Designing a minibinder against ribosomal RNA large subunit methyltransferase H

The target is the bacterial ribosomal RNA large subunit methyltransferase H.

Target sequence: MKLKLLAVGKIKREAFQNLADEYERRIRHFHPLEVVEIPDEKVNDRADIPKILEKEALRVEKQLKRDAYLIVLDEKGEQWSSVDLAWELGRLFQEPVSEIAFLIGGAFGIADSLKQQAKVRLSLSKLTLPHQLARVLTLEQLYRALTILKNVPYHHE

Starting binder sequence: SDDEADHRVALAGYGVLSMANQELPDNPEAQALARELRELLRELERVKRSPDANTPAGRAERRRLRREINRVGARIVEIHEAAQQ

In silico complex, binder last:
Amino acid sequence: MKLKLLAVGKIKREAFQNLADEYERRIRHFHPLEVVEIPDEKVNDRADIPKILEKEALRVEKQLKRDAYLIVLDEKGEQWSSVDLAWELGRLFQEPVSEIAFLIGGAFGIADSLKQQAKVRLSLSKLTLPHQLARVLTLEQLYRALTILKNVPYHHE
Amino acid sequence: SDDEADHRVALAGYGVLSMANQELPDNPEAQALARELRELLRELERVKRSPDANTPAGRAERRRLRREINRVGARIVEIHEAAQQ
């Protein structure tokens, strides 16, 4: 069972890259993690956005296993607490799936085909978050959920 | 509420299973208990999704499963603590 983060586009600012690297390292002490940057498409004409999203979707699909549990980050998705995320990861680790994949879309979002394929549409915030910050927050929340699972108290009372 | 209690107990159970998989992979007693714990967690989910989940019988079964999850989980923790000495 592997955790996978698929992100369309690159981190451009060093501060965000440093934070992403730090949380990736922390996660890897608890659980296998693969981070895959998906090439984004240049947008020359806004009328091409639907076509661009489908090209990005095809690239994402090539990086997914057939039995992947796909979670897409979508500001209109469900909001979970950190405890809810820990609960879902804990449950999924016991399921016969080869990977749990989190998808962060590019500048223009995620193709509808991928949203329909997803098992969960998850919102980090109702607020719009820039891609690089969303990526750092996703990694931080994955790390936090793993710490919650490991540190769930052994209730003696 | 029953939903809150189920959630807390299941989270603790999943945490114990994660610990058992990472730290007790070759312990036969712990792995047998882990299999039992996984089945109890799956059964709790099945009862929660059933039409009877909120009947008196369904609530009683959810409480029984929570108690068994806690008992089996505590036993795995005891094995882990003994292995650390």

All structures and changes in binding described here are computational predictions, not laboratory measurements.

1. E81Y, in the binder's third helix, is expected to hurt binding. E81 makes no lasting contact with the target, and with tyrosine in its place the binder can no longer be positioned with confidence. No lost glutamate contact accounts for this, so the cause is unclear. The starting design remains the running best.

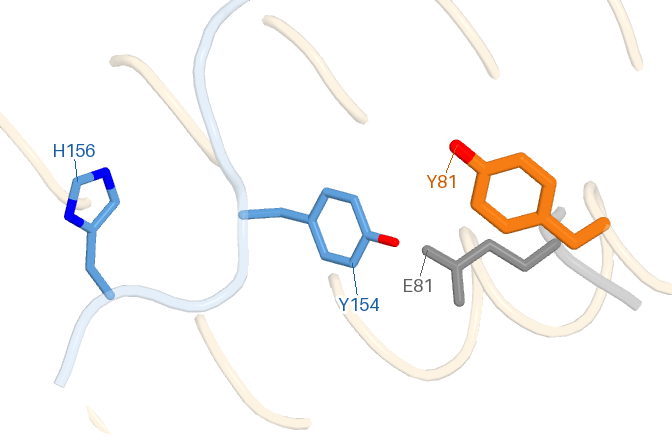
E81Y near target Y154 and H156, with the old side chain in gray, the new one in orange and target residues in blue. In every panel, a dashed line is a polar contact in that particular model; the discussion ignores those that don't recur across predictions.

2. A10M, in the first helix, is expected to help. Alanine already rests against target W87, and methionine keeps that partner, probably covering more of the broad indole ring with its long, flexible side chain. The backbone of binder H7 also gains a hydrogen bond to W87, while binder R38 loses its packing against target Q94. This design becomes the running best.

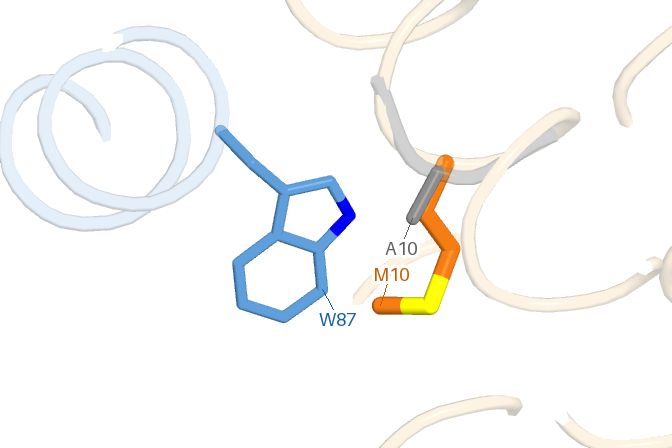
A10M beside target W87.

3. Q22F, further along the first helix, is predicted to hurt. The glutamine hydrogen-bonds to the backbone of target F30, whereas phenylalanine cannot, and its ring only grazes target H29 and F30. Next door, binder E23 loses its salt bridge to target K150. Giving up these polar interactions for so little packing is the likely cost, and Q22 stays.

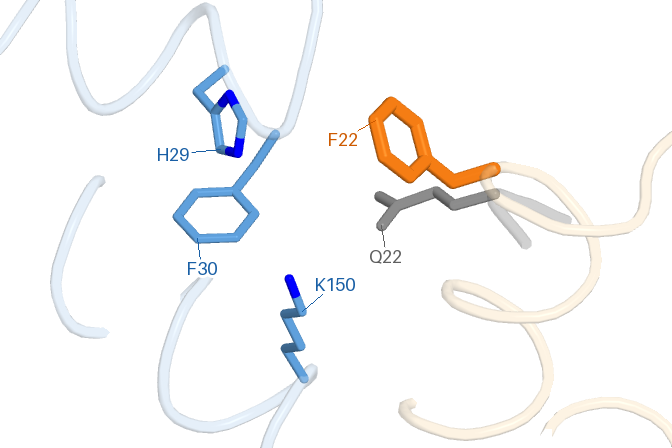
Q22F with target H29, F30 and K150.

4. With Y14W, the expectation is that binding is hurt badly. Y14, in the middle of the first helix, lies against W87, G90, R91 and Q94 along a target helix. Glycine has no side chain, so G90 plausibly leaves a shallow hollow for the tyrosine ring. The tryptophan design has no reliable bound arrangement, which suggests that the larger ring does not fit there. The tyrosine is retained.

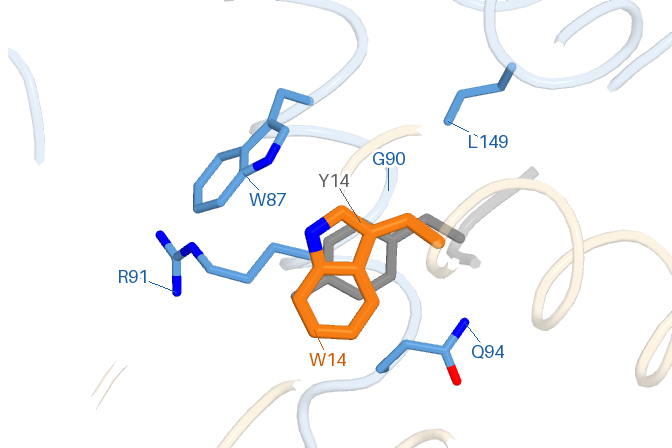
Y14W among target W87, G90, R91, Q94 and L149.

5. Changing the second helix with R42G is also expected to hurt. The arginine hydrogen-bonds to the backbone of target Q94; glycine has no regular contact with the target, and a new hydrogen bond from the backbone of binder A74 to target Y154 does not compensate. The lost bond need not be the cause, since glycine also removes all side-chain bulk and tends to destabilize a helix. The running best still carries A10M alone.

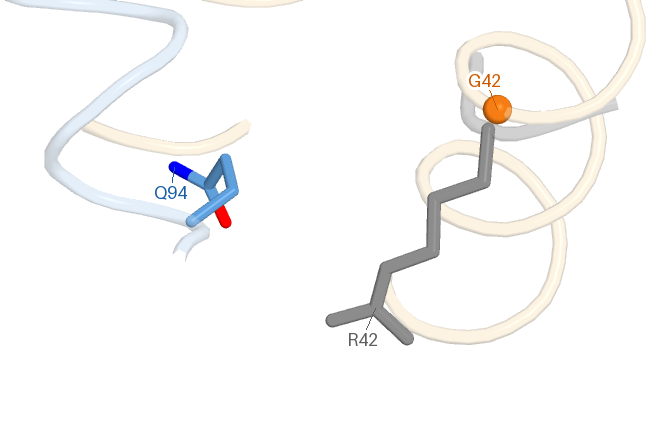
R42G beside target Q94.

6. A74Q, in the third helix, is expected to make little difference. Alanine sits against Y154 in a target loop, while glutamine only brushes it, and the backbone of binder N70 loses a hydrogen bond to the same tyrosine. These contacts seem to contribute little, and the change is not kept.

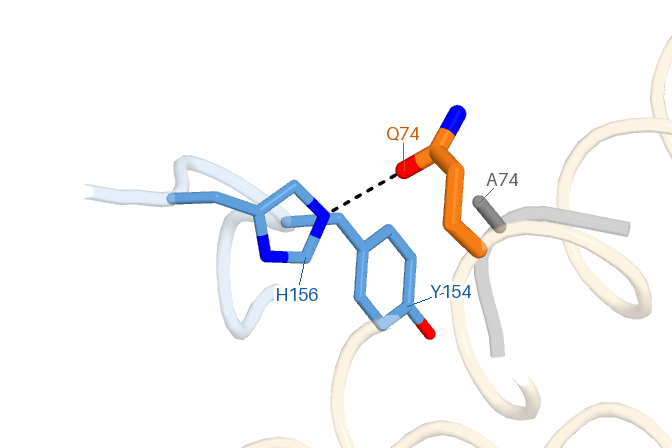
A74Q near target Y154 and H156.

7. For S18F, in the first helix, the prediction is that it helps. Serine makes no persistent contact, but phenylalanine reaches target F30, F93, L146, L149 and K150. That is a largely hydrophobic pocket, and filling it with an aromatic ring is the likely source of the gain. Binder R38 also recovers its packing against target Q94, and the backbone of binder A74 hydrogen-bonds to target Y154. S18F joins A10M in the running best.

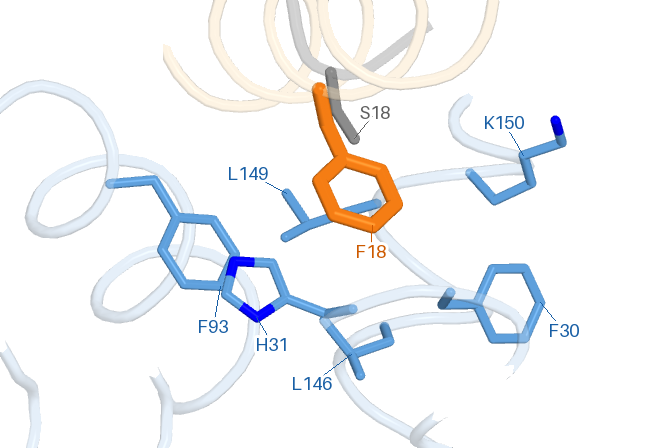
S18F among target F30, H31, F93, L146, L149 and K150.

8. I69K, in the third helix, is expected to hurt a great deal. The isoleucine has only a glancing contact with target Y154, yet the lysine design cannot be placed confidently on the target. So slight a contact hardly explains the result. I69 may instead help pack the binder's own helices, a job for which a charged side chain is poorly suited. Isoleucine stays.

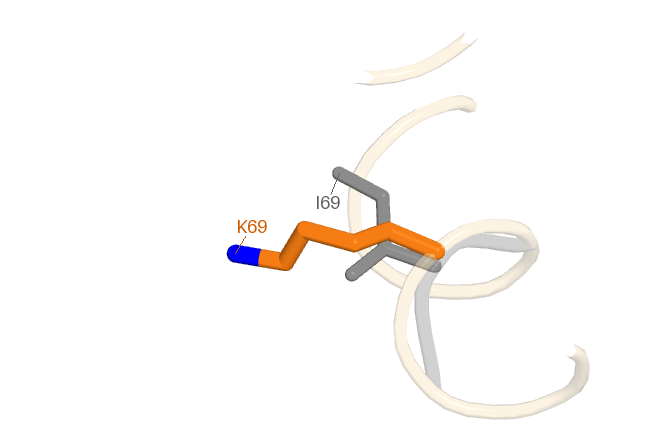
I69K, with the variant laid onto the earlier design's pose and no target residue close enough to be drawn.

9. Back in the first helix, M10F is predicted to hurt severely. Phenylalanine still lies against target W87, as methionine does, but the hydrogen bond from the backbone of binder H7 to W87 disappears. Methionine can bend around the indole, whereas a rigid ring may hold the helix in a less favorable position. Extra bulk alone does not seem to be what this site rewards, and M10 is retained.

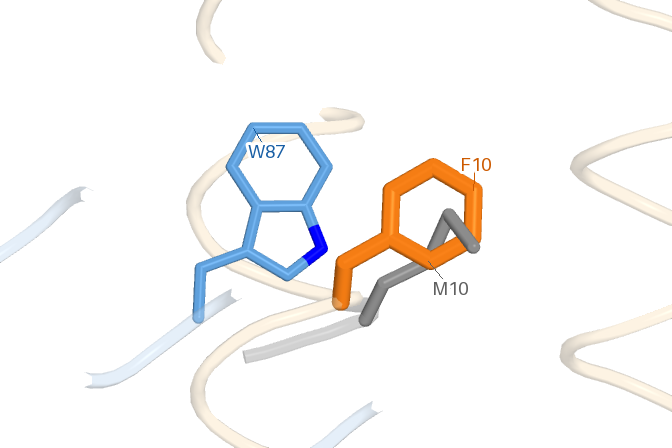
M10F beside target W87.

10. H7R, near the start of the first helix, is expected to help. Arginine preserves both the histidine's packing against target W87 and the backbone hydrogen bond to it, and adds a salt bridge to target D84. Its long aliphatic stem and charged tip probably suit an aromatic ring with an acid close by. The gain comes even though binder N70 and A74 lose their contacts with target Y154. The running best now carries H7R, A10M and S18F.

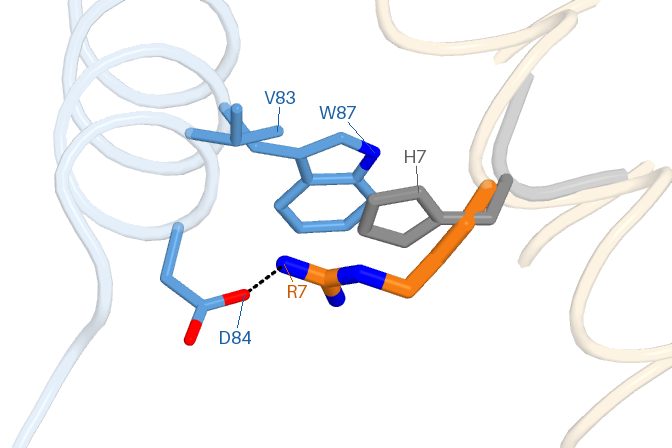
H7R with target V83, D84 and W87.

11. L11Y, one turn along, is expected to hurt substantially. Leucine nestles among target A86, W87 and V152. Tyrosine keeps W87 and V152 but trades A86 for V83, while binder R7 loses its backbone hydrogen bond to W87 and binder M10 loses its packing there. The longer ring probably pries this end of the helix away. Added contacts from binder Q22 to target F30 and from the binder's N70 backbone to target Y154 do not make up for it, so L11 stays.

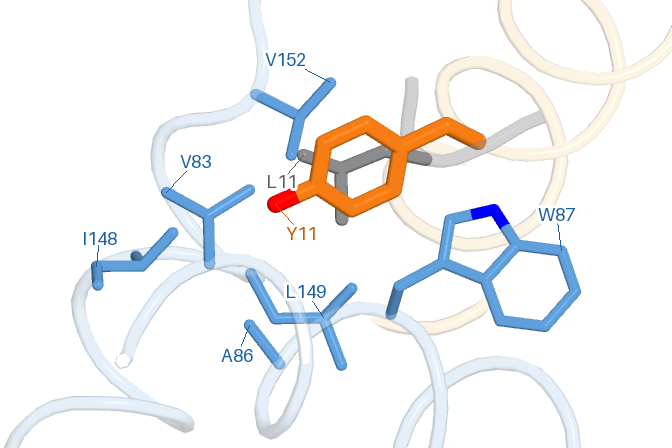
L11Y among target V83, A86, W87, I148, L149 and V152.

12. R42H, in the second helix, leaves predicted binding about where it was. The arginine's hydrogen bond to the backbone of target Q94 goes, and histidine only skims target Q94 and E95. That bond therefore looks dispensable, and the earlier penalty for glycine may owe more to lost bulk or helix stability. The running best keeps R42.

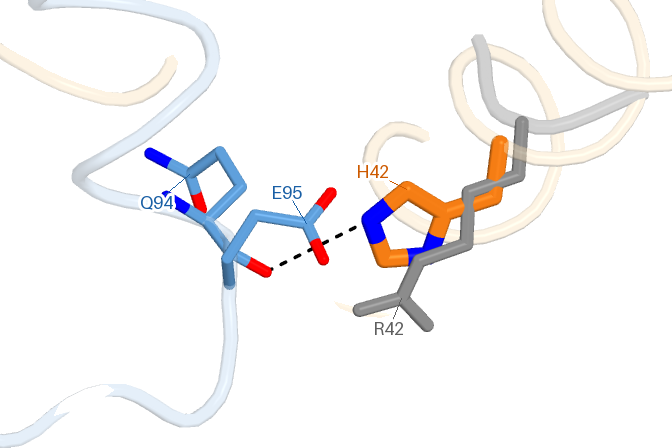
R42H near target Q94 and E95.

13. V16F, in the first helix, is expected to hurt. Valine sits against target Y154, whereas phenylalanine meets target P153 instead, and binder M19 comes into contact with both. Meanwhile binder F18 loses target F30, and binder R42 loses its bond to the target's Q94 backbone. The larger ring may shift the binder toward the loop at the expense of its fit in the hydrophobic pocket. Valine is retained.

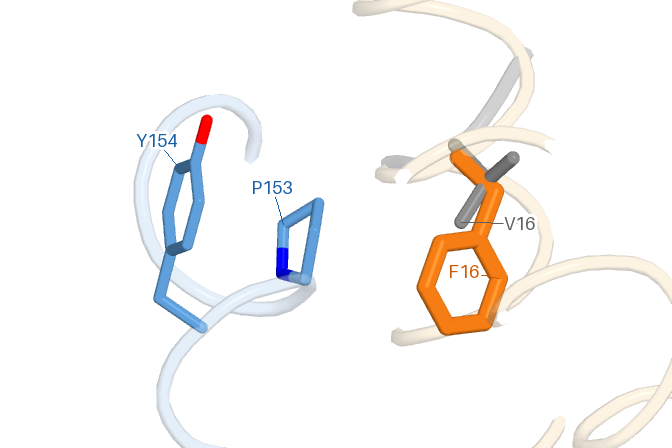
V16F beside target P153 and Y154.

14. I69F, in the third helix, is predicted to hurt badly. Neither side chain makes a sustained target contact here, yet the losses are widespread: binder R7's backbone bond to target W87, F18's contact with target F30, and R42's bond to the target's Q94 backbone. With both lysine and phenylalanine faring poorly, the likeliest reading is that the binder's own packing needs the shape of isoleucine as well as its hydrophobicity. I69 stays.

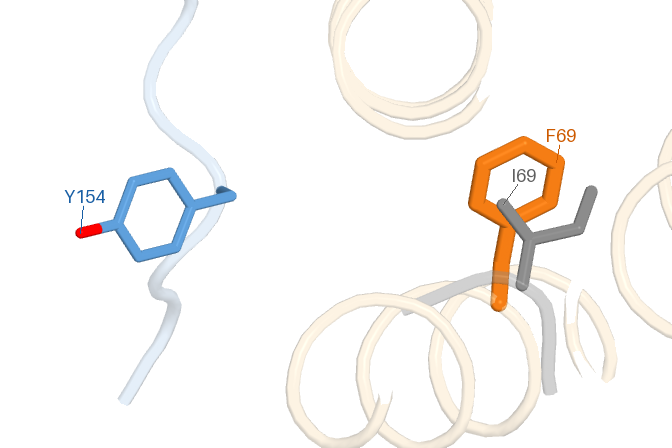
I69F with target Y154.

15. No real effect is expected from V9T, in the first helix. Neither valine nor threonine engages the target, and the two are similar in size and branching, which probably explains why the added hydroxyl is tolerated. The change is not carried forward.

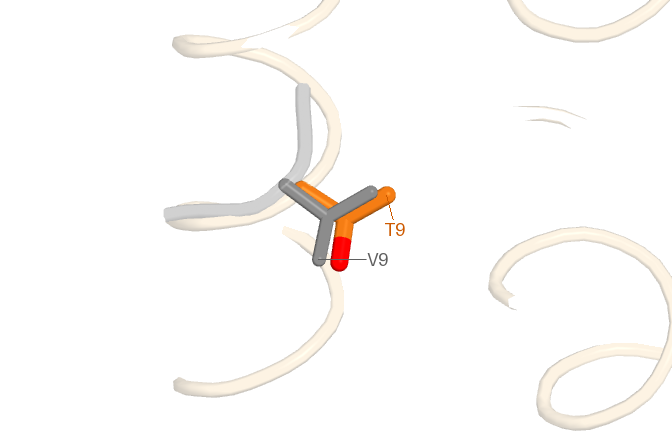
V9T, with no target residue close enough to be drawn.

16. D52G, in a binder loop, is likewise expected to be neutral. The position makes no consistent target contact before or after, and loops generally accommodate glycine more readily than helices do. The running best is unchanged.

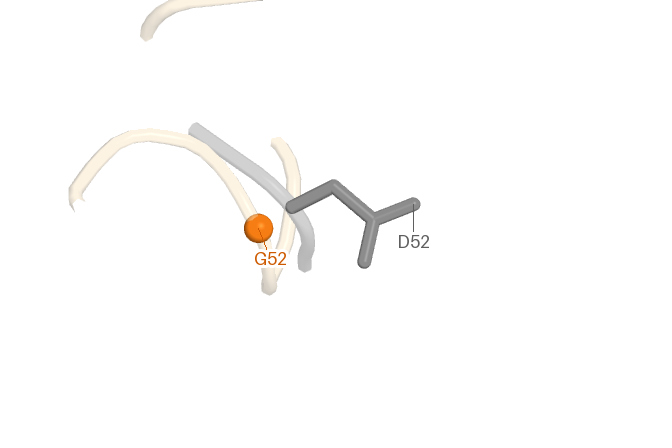
D52G, with no target residue near enough to be shown.

17. A74Q, now made on a design that includes F18 and R7, is again expected neither to help nor to hurt. In this setting the alanine in the third helix has no stable target contact, and glutamine merely grazes target H156. The position appears peripheral, and alanine stays.

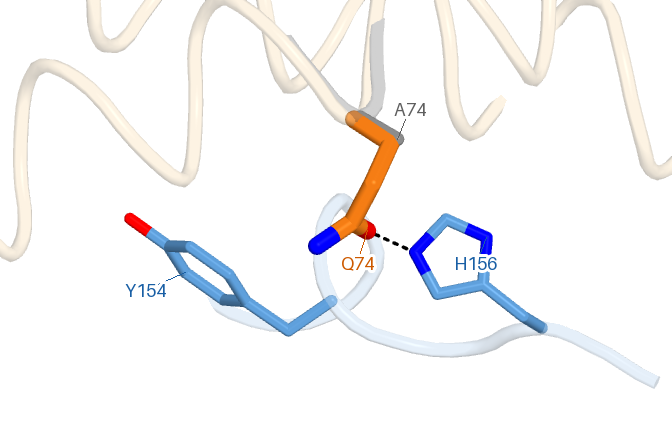
A74Q near target Y154 and H156.

The best design overall is design 10, which carries H7R, A10M and S18F. It is predicted to bind far better than the starting design, and its interface is modelled with confidence.

Final binder sequence: SDDEADRRVMLAGYGVLFMANQELPDNPEAQALARELRELLRELERVKRSPDANTPAGRAERRRLRREINRVGARIVEIHEAAQQ

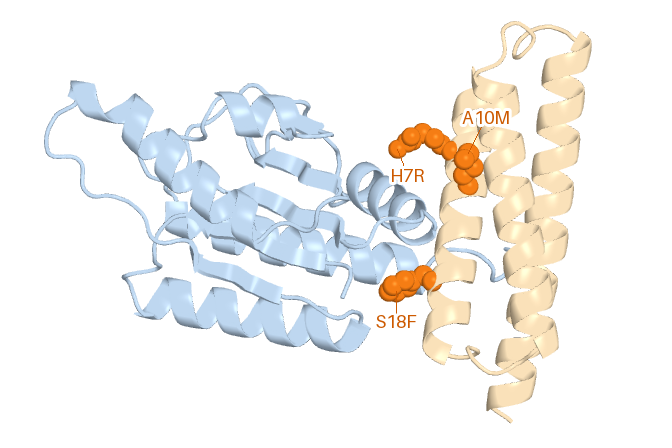
The whole final complex, with the target in pale blue, the binder in pale orange and the side chains that differ from the start as orange spheres.

The predictions favor a binder whose first helix carries most of the interface. Around target W87, they favor arginine at binder position 7 to pair with target D84, flexible methionine at 10, and leucine at 11 to fit against target A86 and V152. Tyrosine at 14 lies over target G90, between W87, R91 and Q94. Position 18 benefits from a large hydrophobic side chain, with phenylalanine occupying the pocket of target F30, F93, L146 and L149.

Around this core, the favored design keeps polar Q22 for the target's F30 backbone and acidic E23 for target K150. Binder V16 and V77 lie against target Y154, while binder L17, R38 and R42 meet target Q94. Histidine serves about as well as arginine at 42, and the changes tried at binder positions 9, 52 and 74 make little predicted difference.

The predictions argue against enlarging side chains that already fit, as with phenylalanine at 10 or 16, tyrosine at 11 and tryptophan at 14. They also disfavor phenylalanine at 22, glycine at 42, tyrosine at 81, and lysine or phenylalanine in place of I69, which probably supports the binder's fold. An added aromatic ring is favored only at position 18, where a small residue leaves a hydrophobic pocket on the target unfilled.